# A nanobody meets a YbjN domain protein, mutation by mutation

The starting design is a 118-residue nanobody that has no reliably predicted position on its target, a YbjN domain-containing protein from a Chloroflexota bacterium. Every structure and binding effect described here is computed, not measured.

Target sequence: MSKLDPFLEHLRFLGYEVQPDEQYVRAYHPTRWNLLVREFRGGVLFTTFLGGSAYAKQHPEAYLALINALNRGATVARFYADKDNDLVMEAYWPGPYDRESFAQFMDLWDEDTREHLVQQRDAPRFFE

Starting nanobody: EVQLQESGGGLVQAGGSLRLSCAASGSISRYFEVGWYRQAPGKQREVVAVIVKGIGASYVDSVKGRFTISRDNAKNTVYLQMNSLKPEDTAVYYCNVHKFSMPRLEEWGKGTLVTVSS

Numbering is sequential along each chain, not by an antibody scheme. Each design mutates the template, the best nanobody so far, whose binding loops are CDR1, CDR2 and CDR3.

## Design 1: F to P at position 32, K to L at position 53

Neither F32 in CDR1 nor K53 in CDR2 has dependable contacts to begin with. The mutations bring a predicted loss and are dropped. Placement remains uncertain, so contacts cannot explain why.

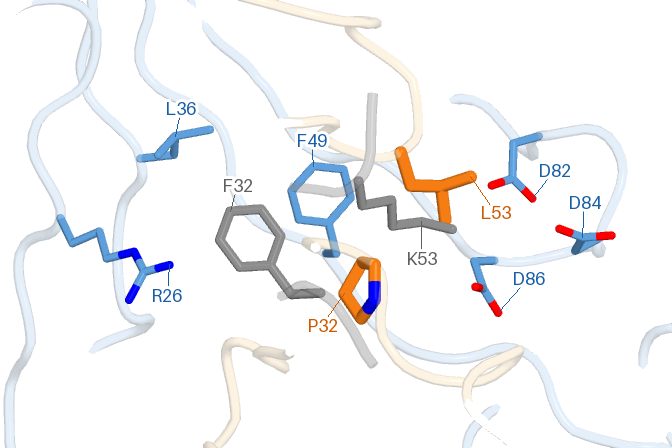
Positions 32 (F to P) and 53 (K to L) near target F49 and D86, with old side chains gray, new ones orange and target residues blue. These views use one predicted model apiece and draw its polar contacts as dashes; a bond that most other predictions lack is treated as absent in the text.

## Design 2: V to M at position 52

V52, in CDR2, likewise has no assignable partners. Computed binding goes up sharply, making this the template. The nanobody now has a defined position, with M52 against target Y24 and L36. Long, flexible methionine probably reaches a hydrophobic patch that valine cannot.

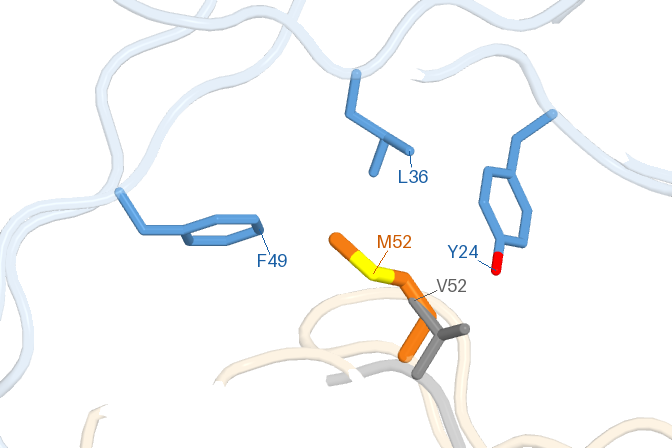
V to M at position 52, beside target Y24, L36 and F49.

## Design 3: F to K at position 32, S to E at position 58

Binder F32 rests on target F49 and D86, while S58 grazes target Q23. The modelled interface deteriorates, and the template stays. K32 forms a salt bridge with target D86, but E58 sits near target D21, where repulsion between acids may outweigh it.

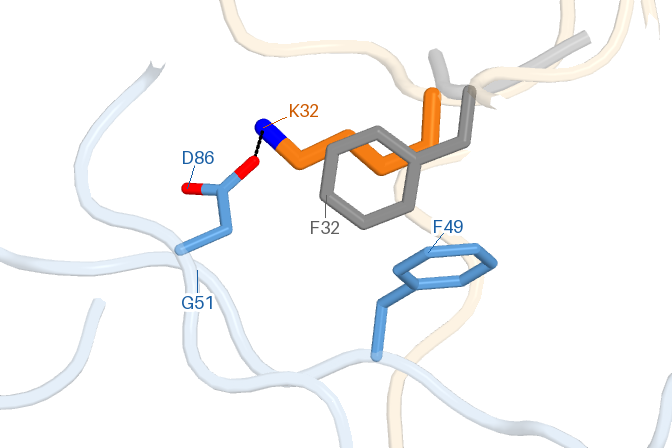
F to K at position 32, near target F49 and D86.

## Design 4: K to D at position 53

Binder K53 lies against target F49 and forms salt bridges with D82, D84 and D86. A large predicted loss rules the mutation out. The nanobody has no dependable placement, probably because aspartate repels the acidic cluster that lysine attracts.

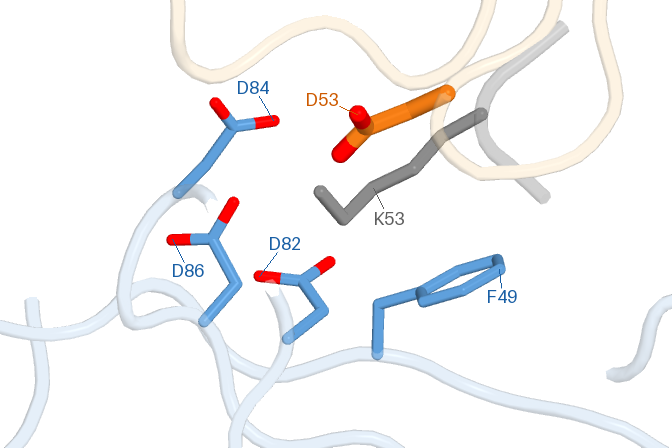
K to D at position 53, overlaid on the template's pose beside target D82, D84 and D86.

## Design 5: F to L at position 100, R to V at position 104

In CDR3, F100 touches target R26, Y28, N34, L35, L36 and F49; R104 pairs with target E17 and touches Y28. Computed binding goes down, so neither mutation stays. The nanobody shifts, L100 misses F49, and the E17 salt bridge disappears. Any of these could contribute.

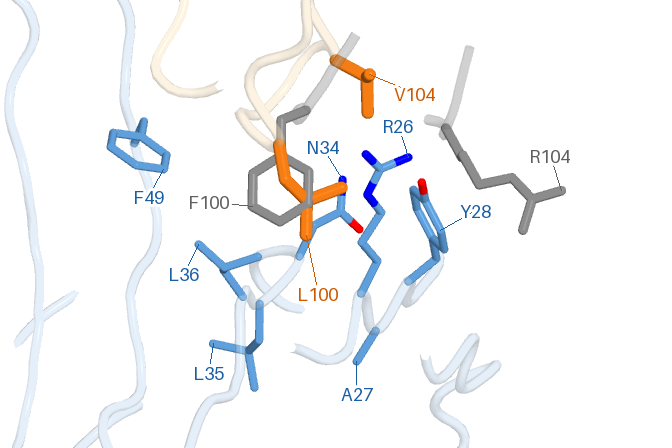
Positions 100 (F to L) and 104 (R to V), near target Y28 and F49.

## Design 6: R to K at position 30, S to A at position 101

Binder R30 touches target G51, hydrogen-bonds to G52's backbone and forms salt bridges with D86 and E128. Binder S101 bonds through its backbone to target N34. The modelled interface improves greatly, and both mutations enter the template.

K30 gives up the E128 salt bridge but adds a hydrogen bond to target D84's backbone. A101 nestles against target W33 and T48, bonding backbone to backbone with N34. Both loops may seat better, though the credit cannot be divided.

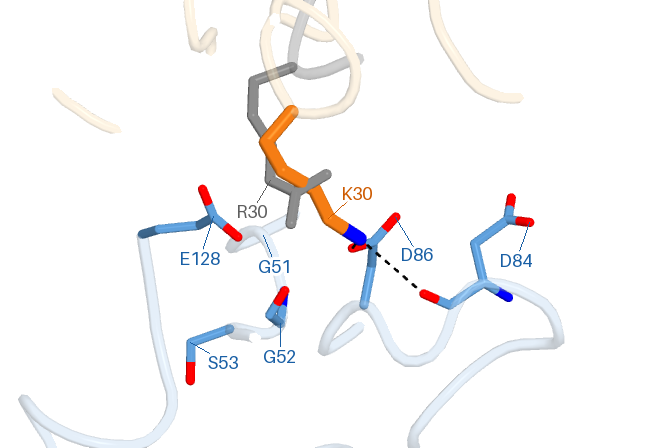
R to K at position 30, among target D84, D86 and E128.

## Design 7: I to Y at position 55, M to V at position 102

Binder I55 contacts target Y24, L36 and R38, and M102 leans on target W33. The pair is predicted to boost binding and is carried forward. Y55 additionally reaches target Q23 and hydrogen-bonds to R38, while V102 retains W33. Tyrosine's ring and hydroxyl plausibly suit this partly polar patch, although valine may contribute.

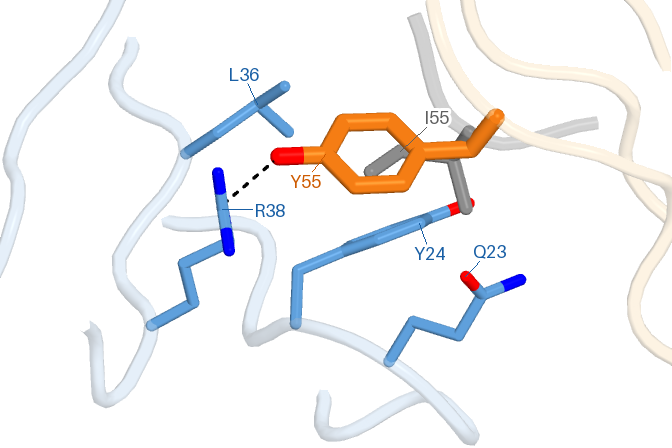
I to Y at position 55, with target Q23, Y24, L36 and R38.

## Design 8: A to I at position 101

Binder A101 sits against target W33 and T48 and bonds with N34. The result is a predicted loss, so alanine stays. Isoleucine makes only glancing contacts and loses the backbone bond, suggesting that its bulk holds the loop away.

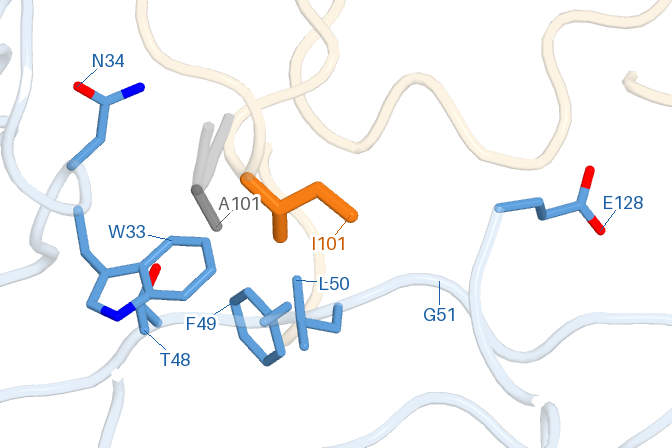
A to I at position 101, near target W33, N34 and T48.

## Design 9: F to L at position 100, R to A at position 104

Binder F100 now covers target Y28, N34, L35 and L36, while R104 brushes target P30. The modelled interface deteriorates, and both mutations are discarded. L100 gains target F49 but leaves Y28 and L35, and A104 has no lasting partner. Leucine may replace the broad ring poorly, but its effect is not isolated.

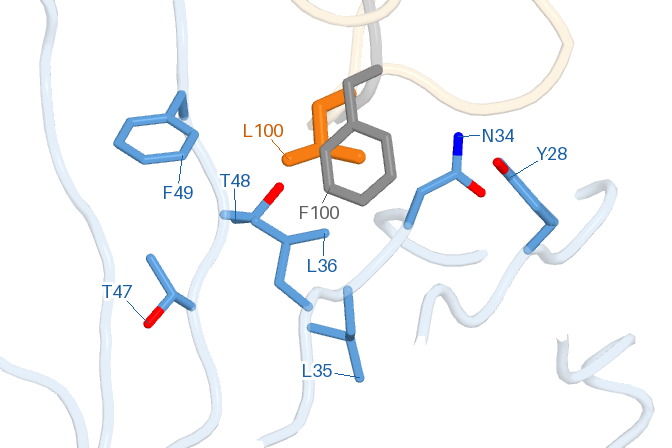
F to L at position 100, beside target Y28, N34 and L36.

## Design 10: A to G at position 101

Binder A101 offers target W33 and T48 a methyl group, which glycine lacks. Computed binding is about level, and the template stands. G101 loses that packing but keeps the backbone bond to target N34, which may matter more.

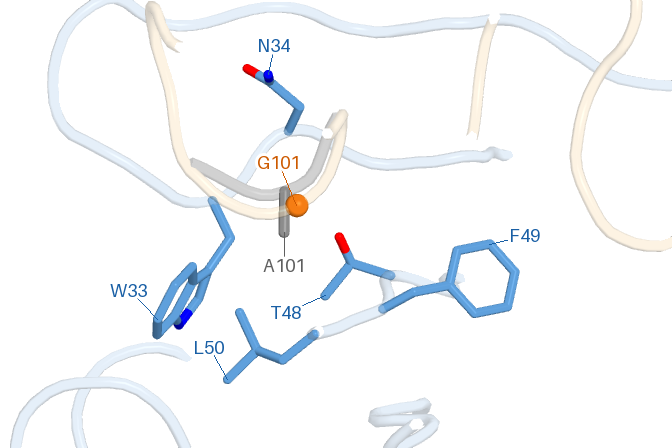
A to G at position 101, near target W33 and N34.

## Design 11: F to A at position 32

Binder F32 spreads across target F49, L50, G51 and D86. Predicted binding hardly changes, and phenylalanine is retained. A32 only skims F49, so the ring's contacts apparently add little overall.

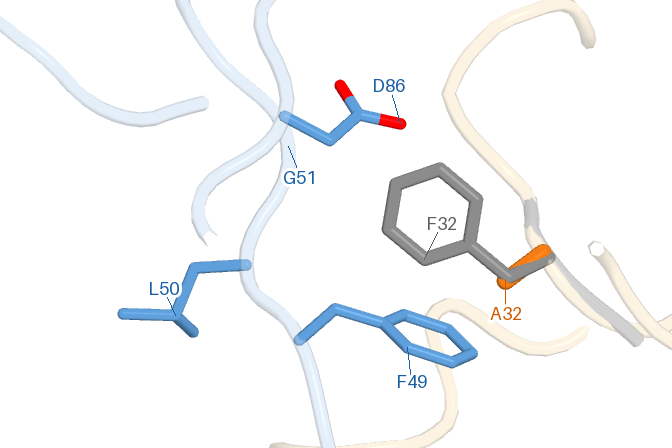
F to A at position 32, beside target F49 and D86.

## Design 12: F to Y at position 32, R to K at position 104

Binder F32 meets target F49, L50, G51 and D86; R104 just reaches target P30. These mutations are predicted to diminish binding and are dropped. Y32 hydrogen-bonds to D86 but leaves F49 and L50, while K104 stays peripheral. Binder K30 loses its contacts with target G51 and D84, a possible cost of accommodating tyrosine.

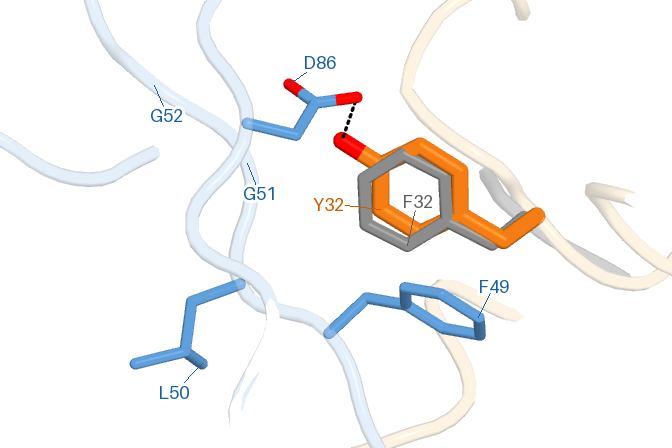
F to Y at position 32, near target G51 and D86.

## Design 13: M to D at position 52, Y to F at position 55

Binder M52 lies on target Y24, R26 and L36, and neighbouring Y55 hydrogen-bonds to target R38. Computed binding goes down steeply, leaving the template unchanged. No reliable placement survives. Putting charge on a hydrophobic patch is a likely cause, perhaps compounded by removing tyrosine's hydroxyl.

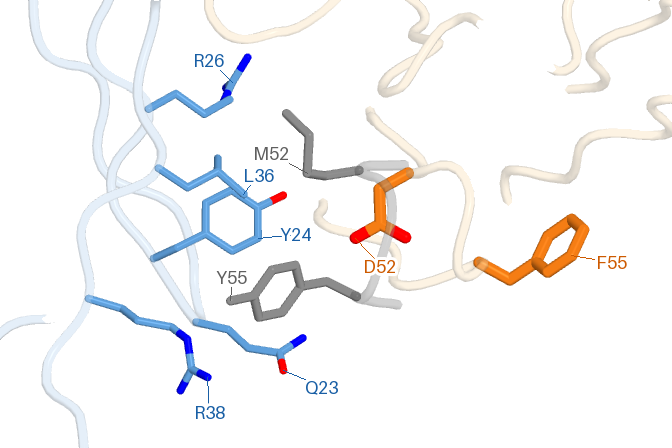
Positions 52 (M to D) and 55 (Y to F), overlaid on the template's pose near target Y24, L36 and R38.

## Design 14: F to I at position 32, Y to S at position 55

Binder F32 covers the patch around target F49, and Y55 spans target Q23, Y24, L36 and R38. A predicted loss follows, and neither mutation is kept. I32 retains only F49, and S55 only Y24. Since alanine is tolerated at 32, losing tyrosine seems the likelier cause.

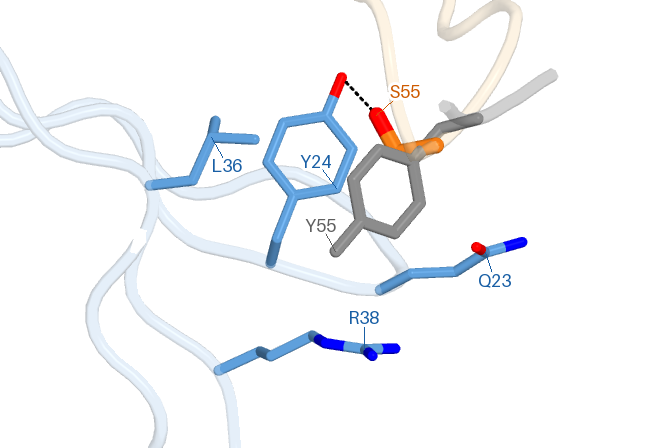
Y to S at position 55, with target Y24 and R38.

## Design 15: K to N at position 30, F to W at position 32

Binder K30 pairs with target D86 and bonds to the G52 and D84 backbones; F32 also touches target D86. The modelled interface deteriorates badly, so the template holds. N30 reaches only target E128, and W32 only target F49. The missing positive charge probably matters, though tryptophan's bulk may too.

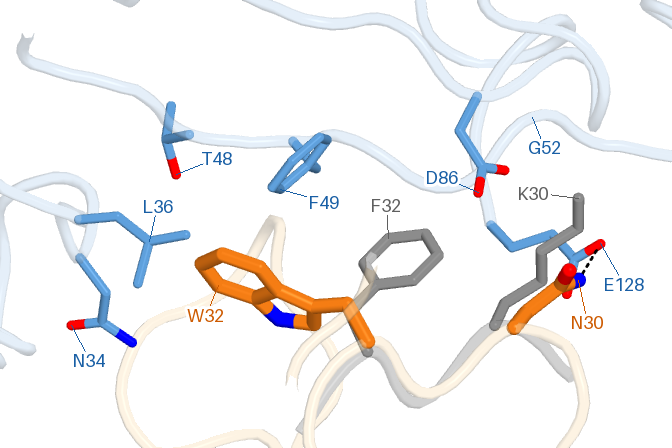
Positions 30 (K to N) and 32 (F to W), near target F49, D86 and E128.

## Design 16: K to L at position 99

In CDR3, K99 rests against target E128. The predicted loss is large, and lysine stays. L99 merely grazes target F49, and binder K30 loses its hold on target G51, D84 and D86. K99 may both complement this acidic region and help position CDR1.

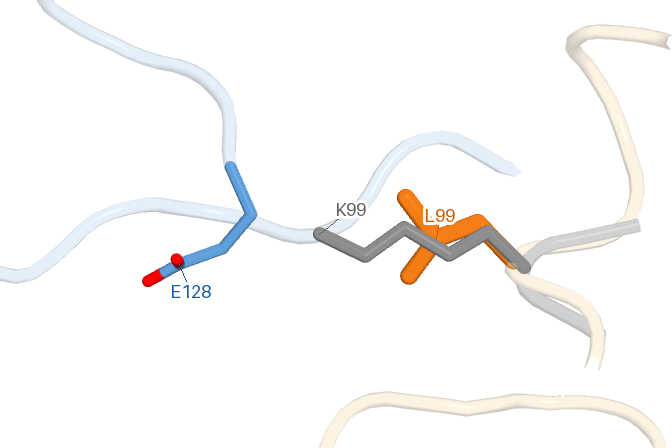
K to L at position 99, beside target E128.

## Design 17: S to G at position 58, R to L at position 104

Binder S58 hydrogen-bonds to target D21, and R104 skims target P30. Computed binding holds roughly steady, and the template is kept. G58 loses the bond, and both new residues touch only lightly, suggesting that neither original side chain is essential.

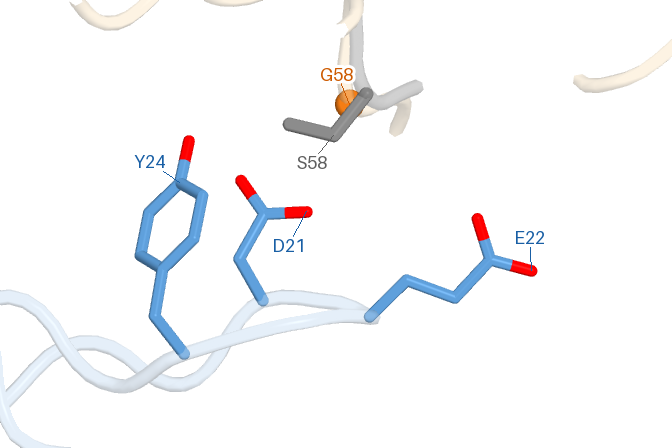
S to G at position 58, near target D21.

## Design 18: M to F at position 52, A to T at position 101

Binder M52 contacts target Y24, R26 and L36, while A101 fits against target W33 and T48. The pair is predicted to diminish binding greatly and is set aside. F52 trades R26 for target F49, and T101 loses alanine's packing and its bond to target N34's backbone, though it still bonds to that residue. A rigid ring, a branched side chain or both may disturb the fit.

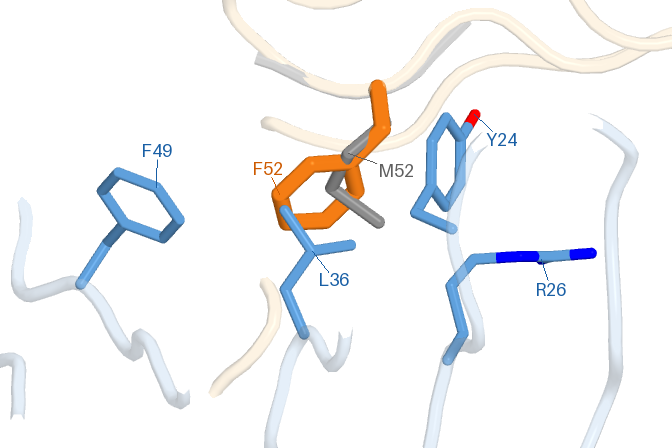
M to F at position 52, among target Y24, R26, L36 and F49.

## The final design and what this target wants

Design 7 is the best overall, a large predicted gain over the start. It carries the new residues K30, M52, Y55, A101 and V102.

Final nanobody: EVQLQESGGGLVQAGGSLRLSCAASGSISKYFEVGWYRQAPGKQREVVAVIMKGYGASYVDSVKGRFTISRDNAKNTVYLQMNSLKPEDTAVYYCNVHKFAVPRLEEWGKGTLVTVSS

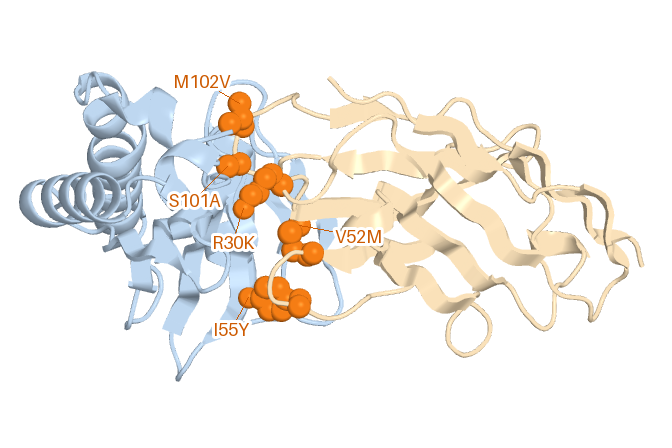
The final complex, with the target pale blue, the binder pale orange and side chains that differ from the start as orange spheres.

The predictions favor lysines at binder positions 30, 53 and 99, facing the target's acidic D82, D84, D86 and E128. Over target Y24 and L36, they favor flexible, hydrophobic methionine at 52 and probably tyrosine at 55. In CDR3 they favor a small residue at 101, allowing backbone pairing with target N34, and probably an aromatic ring at 100.

Binder positions 32, 58 and 104 tolerate some smaller side chains with little change in computed binding. The predictions argue against an acid at 53, leucine at 99 and bulk at 101. Less certainly, because the evidence comes from paired mutations, they also disfavor acids at 52 or 58 and removing the charge at 30.